# Mutating a nanobody against a Saccharibacter floricola immunity protein

A phenylalanine stood out on the helical face of the target, a contact-dependent growth inhibition system immunity protein from Saccharibacter floricola. One turn from a glycine, its ring lay among both nonpolar and charged neighbours. All structures and binding effects described here were computed, and none was measured in an experiment.

Target sequence: MSKKFEEMKEFLDVYFCMDYDLFGENVDEIVKCYVYDAEENDIFRLSNELHTYLNDNSDDKNDILFNSIFDIHYCYKNYYINSGEFLRNVLGKLIFYRDQRLQEEVDAKKT

Starting nanobody: QVQLQESGGGLVQAGGSLRLSCAASGNTFIIYVMGWYRQAPGKEREFVAAILDESHIKYADSVKGRFTISRDNAKNTVYLQMNSLKPEDTAVYYCASNLREYWGQGTQVTVSS

Structure prediction before any mutation:
Amino acid sequence: MSKKFEEMKEFLDVYFCMDYDLFGENVDEIVKCYVYDAEENDIFRLSNELHTYLNDNSDDKNDILFNSIFDIHYCYKNYYINSGEFLRNVLGKLIFYRDQRLQEEVDAKKT
Amino acid sequence: QVQLQESGGGLVQAGGSLRLSCAASGNTFIIYVMGWYRQAPGKEREFVAAILDESHIKYADSVKGRFTISRDNAKNTVYLQMNSLKPEDTAVYYCASNLREYWGQGTQVTVSS
């Protein structure tokens, strides 16, 4: 098995599997669930890998590369034009919820 | 490469209003979250507000109800509408993207009593 995109493969296999509704009804809820469950280093590595993937593969409009690497059960095409738009949505929410969790930690120190 | 440029700072009397703008340029494709931080003299830089989209906005408690963050994705610009300004809002305000990855140079806001 290729070791490239290992963090993305693991994340998609776990959180966007056939039973994804155990984590939430939509991408927002699923990503929030992941962020509040994950270790900070895991979130960092996943986010960096997503940044790299999206920057390097912005021309994969028909999901040819995406489908050659990933076997995702969540039907993202019901809500997103392509895998790039789906993954950009995931990454934006990862960044947002990671910041929210970090800010809560900062606020807790001030009490 | 991303560059952030703040504008709209200045001197205002307590109770007044200012609107800050932050324009992003360069590789804006990689920008997801935009936000504002501020630093008063002798203090650490602190969070003010962040926006991913209209459904994902947050504020520091000290500014809730007085400040409004908004975003125009077509212009790659984030705004901070600051109302009911207080002397304790005096600070250099920094635009930031993706939490703390990219920073502007800052714009001074001074609120006189």

Residues were numbered sequentially along each chain, without an antibody numbering scheme. In the starting model, that phenylalanine, target F96, touched binder V33 in CDR1 and L52 and H56 in CDR2. Binder F29 and Y32 lay against target R88, while binder K58 and L99 met target D99. Every mutation was made in the nanobody and compared with the reference, the best design up to that point.

Trial 1. K58N, in CDR2, was predicted to bind more tightly. The lysine had formed a salt bridge with target D99, whereas asparagine only grazed target F96, Q100 and Q103. Binder L99 gained a contact with target R98, and binder F29 lost one with target S58. These changes did not clearly explain the gain, although exposed salt bridges often contribute little because water competes for both charges. The mutant became the reference.

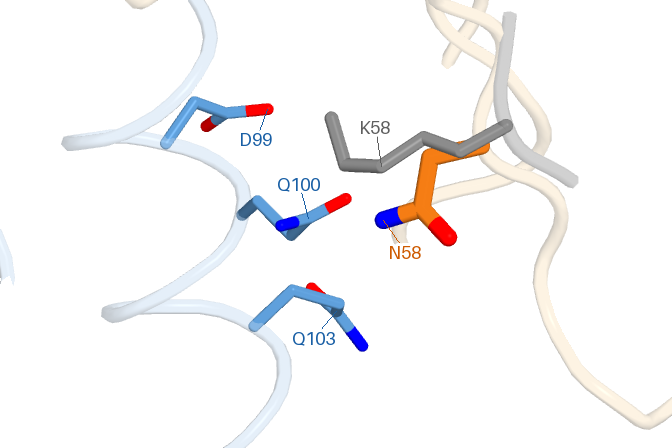
K58N near target D99, Q100 and Q103, with the old side chain gray, the new one orange and target residues blue. In every panel, a dashed line is a polar contact in that particular model; some don't hold up in repeat predictions, and the text doesn't count them.

Trial 2. L52I, in CDR2, came out far behind in the prediction. Leucine had rested on target G92, K93 and F96, and isoleucine kept only the last two. Binder V33 picked up G92, while binder H56 gained packing on K93 but lost it on target Y97. Isoleucine branches closer to the backbone, which probably spoiled the fit against the helix.

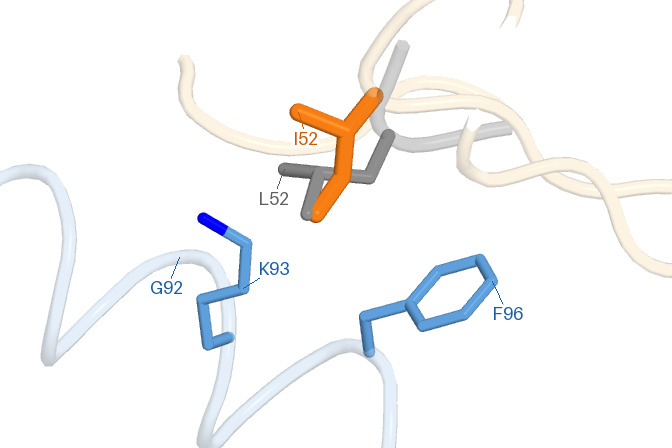
L52I with target G92, K93 and F96.

Trial 3. With A50R, in CDR2, the modelled interaction got stronger. Alanine had scarcely reached target D99. Arginine formed a salt bridge with it, hydrogen-bonded to its backbone and packed against both D99 and target F96. Binder N58 also gained packing and a hydrogen bond with target Q100. A long side chain with a positive tip apparently suited an aromatic ring next to an acid, and A50R joined K58N in the reference.

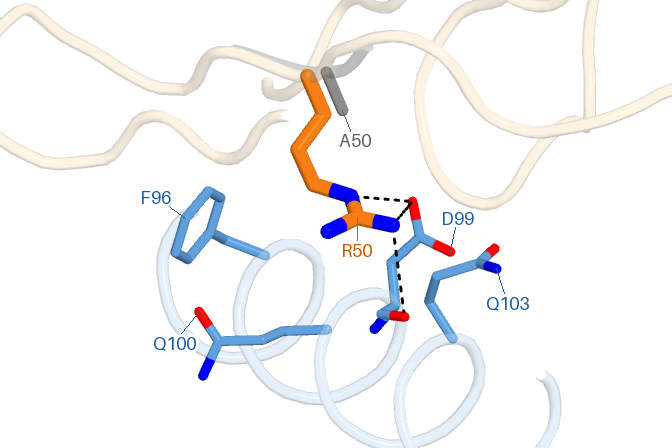
A50R with target F96, D99, Q100 and Q103.

Trial 4. Y59F, in CDR2, left predicted binding essentially unchanged. Neither ring made a lasting contact with the target, so removing the hydroxyl presumably altered little at the interface. The reference kept its tyrosine.

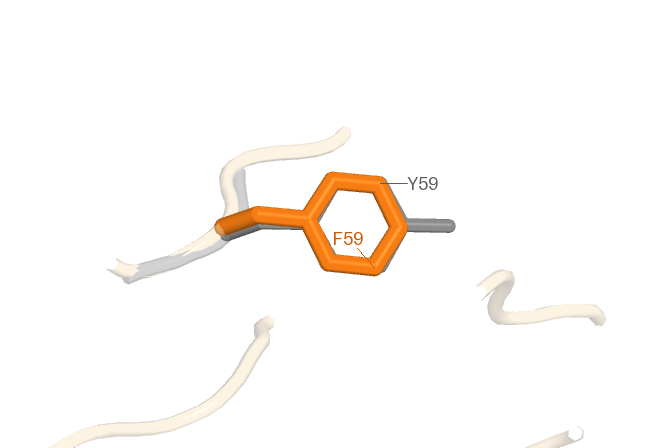
Y59F, with no target residue near enough to draw.

Trial 5. R50M in CDR2 together with L99Y in CDR3 made the nanobody much less likely to bind, by the model. No reliable pose emerged. Methionine could not reproduce arginine's salt bridge to target D99, and tyrosine may have been too bulky where leucine had touched target I95, R98 and D99. The two effects could not be separated, and both mutations were dropped.

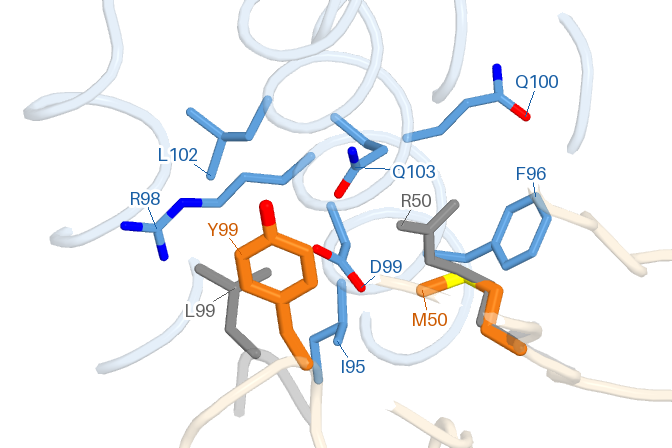
R50M and L99Y overlaid on the reference pose, near target I95, F96, R98 and D99.

Trial 6. Y32H, in CDR1, was predicted to bind more weakly. Tyrosine had covered target R88, L91, G92 and I95, and histidine lost R88. The hydrogen bond from binder R50 to the target D99 backbone also disappeared, as did the contact of binder N98 with I95. A smaller, more polar ring was probably a poorer match for this largely nonpolar patch.

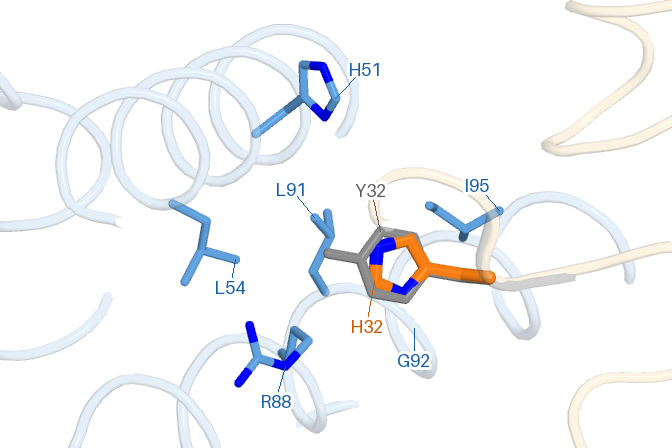
Y32H with target R88, L91, G92 and I95.

Trial 7. L52D was predicted to impair binding severely. The model could not place this variant with confidence. Although target K93 offered a positive charge nearby, putting a carboxylate against target G92 and F96 would probably have meant stripping away its water with little in return.

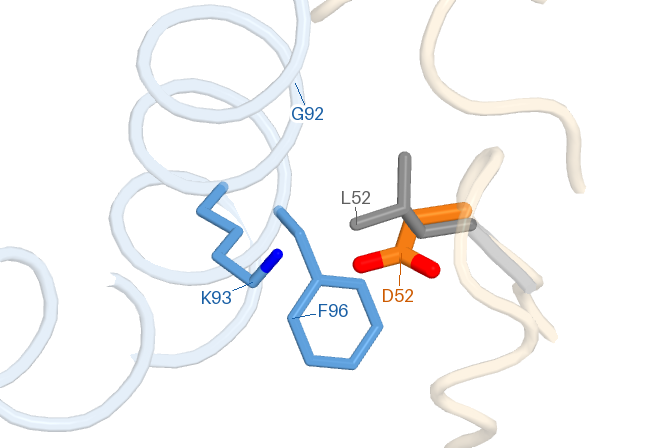
L52D overlaid on the reference pose, near target G92, K93 and F96.

Trial 8. L52P also fell far behind in the prediction, with no dependable pose. Proline lacked the reach that let leucine span target G92, K93 and F96, and its ring may have distorted the CDR2 backbone.

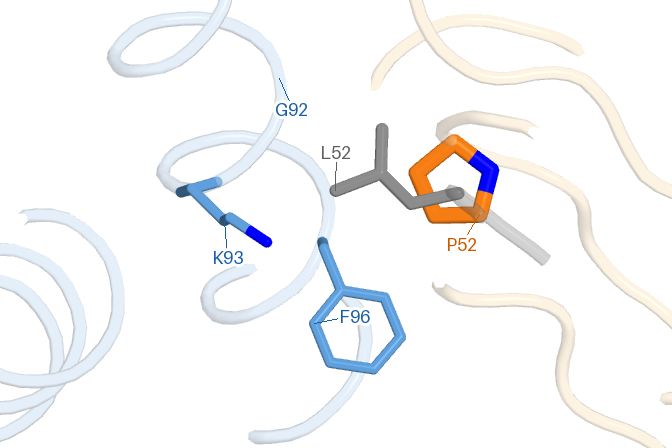
L52P with target G92, K93 and F96.

Trial 9. The modelled interaction weakened with H56N, in CDR2. Histidine had hydrogen-bonded to target D28 and Y97 while packing against both and against target F96. Asparagine kept both hydrogen bonds and added one to target K93, but packed only on F96. The surface of the ring thus seemed to be worth more than an extra polar contact.

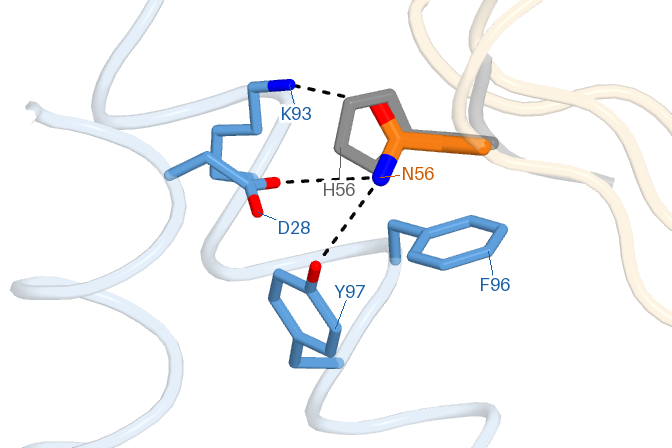
H56N with target D28, K93, F96 and Y97.

Trial 10. Y32N was predicted to bind far more weakly. No trustworthy pose was found. A short, polar amide was probably ill suited to replace the ring lying across target L91, G92 and I95 and beside R88.

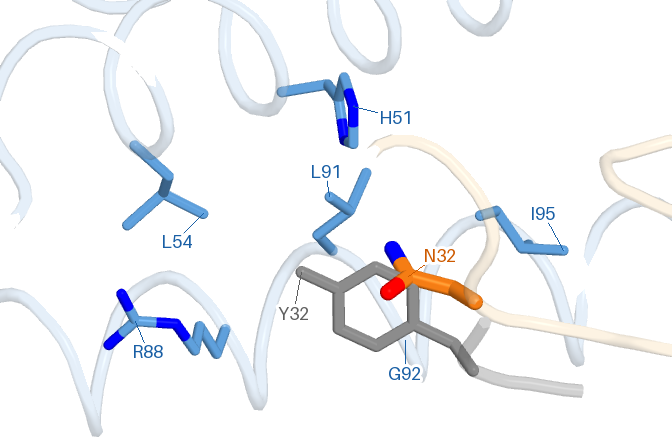
Y32N with target R88, L91, G92 and I95.

Trial 11. N58Q came out about level in the prediction. Glutamine still touched target Q100, but lacked asparagine's hydrogen bond to it and the contact with target F96. Binder R50 lost its bond to the target D99 backbone, and binder N98 no longer met target I95. Those contacts evidently were not all essential, and either neutral amide seemed acceptable here. N58 stayed in the reference.

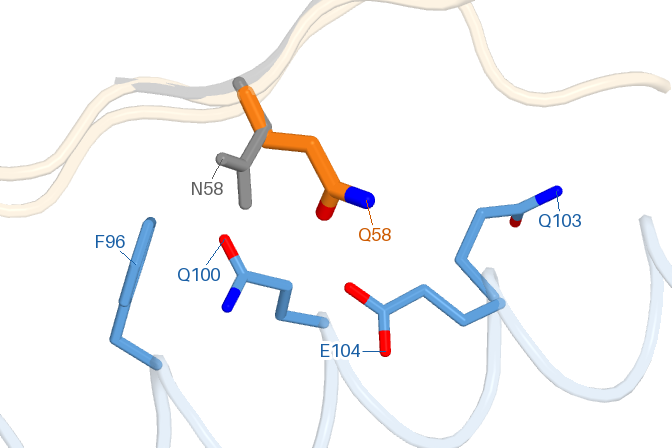
N58Q with target F96, Q100, Q103 and E104.

Trial 12. N98V, in CDR3, left the design less likely to bind, by the model. Valine kept asparagine's contact with target I95 and added target D99, but neighbouring binder L99 lost target R98. A nonpolar branch beside an acid may have been unfavorable, or the loop may have been nudged out of place.

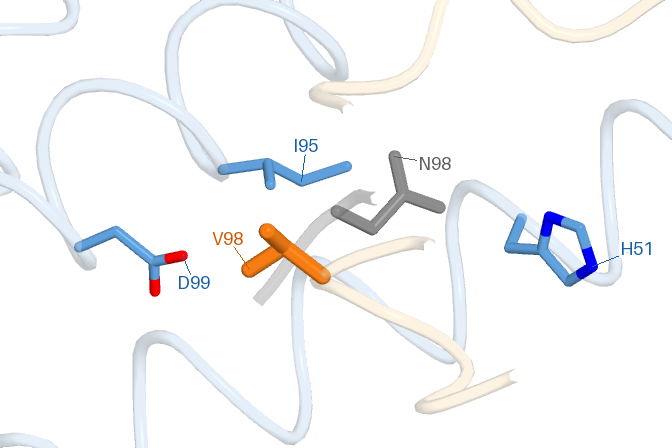
N98V with target H51, I95 and D99.

Trial 13. F29Q, in CDR1, was predicted to impair binding greatly. In the reference, phenylalanine only brushed target N55, and glutamine made no persistent contact. The pose shifted, however: binder H56 lost its hydrogen bond and packing with target Y97, and binder R50 lost its bond to the target D99 backbone. So faint a direct contact could hardly explain this, and the ring may instead have supported the shape of CDR1.

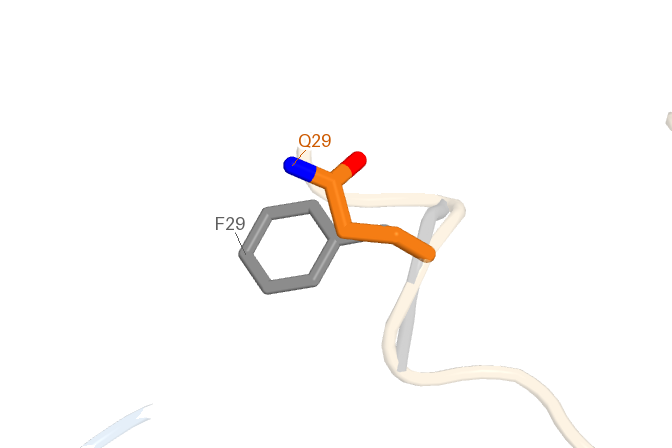
F29Q with the earlier binder overlaid on the new pose and no target residue near enough to draw.

Trial 14. With L52T, the modelled interaction became much weaker. The complex had no convincing pose. Threonine is shorter and more polar than leucine and branches early, like isoleucine, so it probably could not cover target G92, K93 and F96 in the same way.

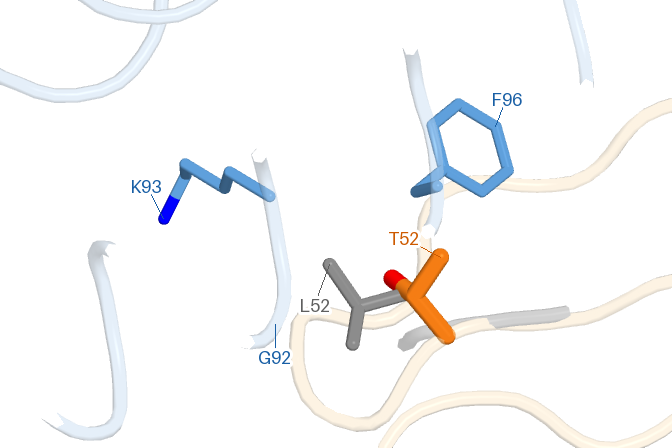
L52T overlaid on the reference pose, near target G92, K93 and F96.

Trial 15. Y32P landed far behind the reference in the prediction. Of tyrosine's partners, proline retained only target G92. Binder N58 also lost its packing on target Q100, binder L99 lost target R98, and binder R50 lost its bond to the target D99 backbone. Short reach and a constrained backbone may together have loosened the wider interface.

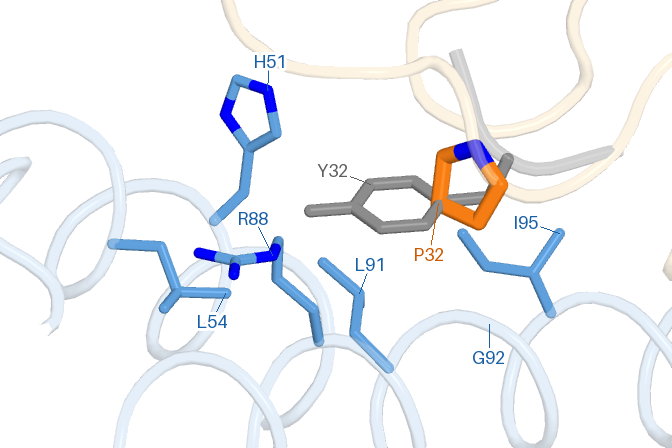
Y32P with target R88, L91, G92 and I95.

Trial 16. N58K, which restored the original lysine, was predicted to bind much more weakly. The pose became uncertain, although lysine had been accommodated in the starting design. Asparagine's hydrogen bond to target Q100 was given up, and binder R50 now engaged target D99, so the two positive side chains may have repelled each other or competed for that acid.

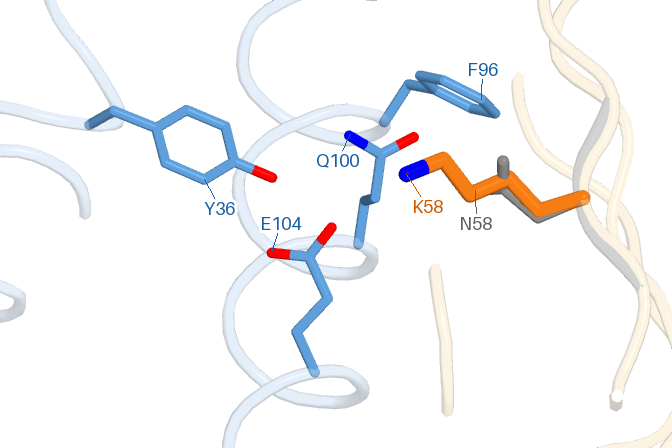
N58K overlaid on the reference pose, near target Y36, F96, Q100 and E104.

Trial 17. By the model, Y32W was far less likely to bind. It yielded no credible pose. Tryptophan preserved aromatic character, but its double ring was perhaps too broad for the space over target R88, L91, G92 and I95.

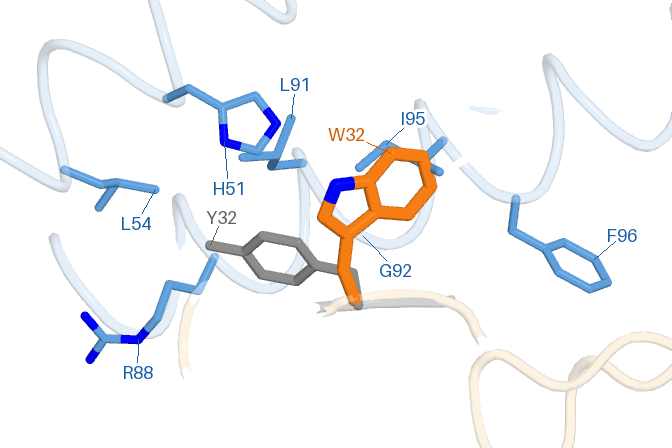
Y32W overlaid on the reference pose, near target R88, L91, G92 and I95.

Trial 18. R50L was predicted to weaken binding sharply. Leucine still packed against target F96 and D99, but offered neither the salt bridge nor the backbone hydrogen bond, and binder N98 lost target I95. Packing alone apparently could not replace arginine's charged end beside the acid.

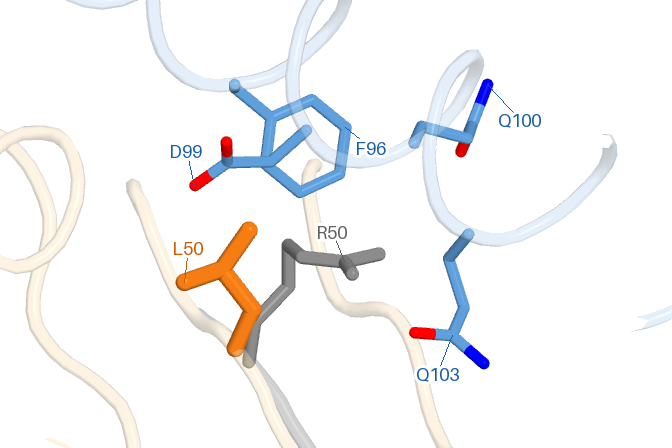
R50L with target F96, D99, Q100 and Q103.

Trial 19. I30L and Y32L, both in CDR1, were together predicted to improve binding. Isoleucine 30 had made only glancing contact with target H51, whereas leucine packed against target H51, L54 and N55. Leucine 32 kept target R88, L91 and G92 but gave up I95, and binder F29 regained target S58. The pair seemed to spread nonpolar contact onto a second helix, although neither mutation was tested alone. Both entered the reference.

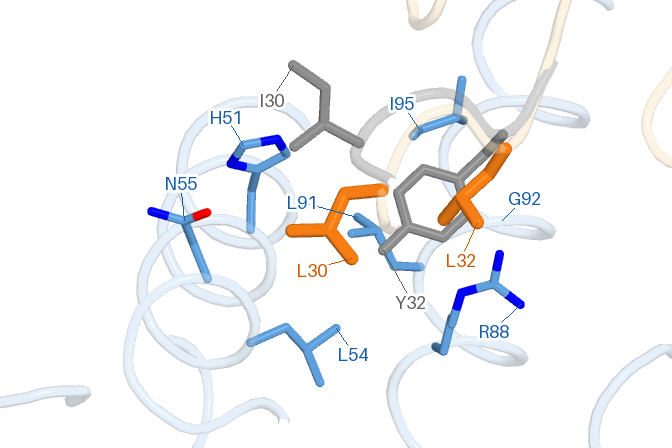
I30L and Y32L with target H51, L54, N55, R88, L91, G92 and I95.

The best design overall carried I30L, Y32L, A50R and K58N. It came out far ahead of the start in the prediction, with a confidently modelled interface.

Final nanobody: QVQLQESGGGLVQAGGSLRLSCAASGNTFLILVMGWYRQAPGKEREFVARILDESHINYADSVKGRFTISRDNAKNTVYLQMNSLKPEDTAVYYCASNLREYWGQGTQVTVSS

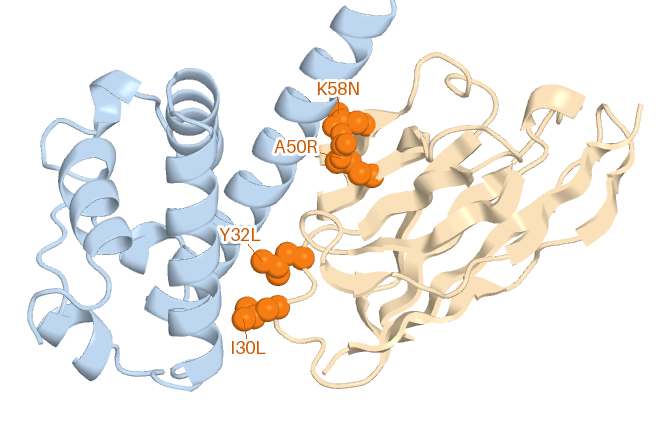
The final complex, with the target pale blue, the binder pale orange and the side chains that differed from the start as orange spheres.

The predictions favored a binder that surrounded target F96, here with V33, R50, L52, H56 and N58. Position 52 needed leucine over target G92, K93 and F96, and position 56 did better with a histidine ring that both packed and hydrogen-bonded at target D28 and Y97. Arginine was preferred at 50, beside target D99, although only its packing persisted in the final model. A neutral amide suited 58, facing target Q100. In CDR1, the model favored phenylalanine at 29 and the leucine pair at 30 and 32, reaching from target H51, L54 and N55 to R88, L91 and G92. Binder L99 completed the interface against target I95 and R98.

The choices to avoid, by the same predictions, were early branching, an acid or proline at 52; polar histidine or asparagine, rigid proline or bulky tryptophan at 32; leucine at 50; lysine at 58, especially beside R50; glutamine at 29; and valine at 98.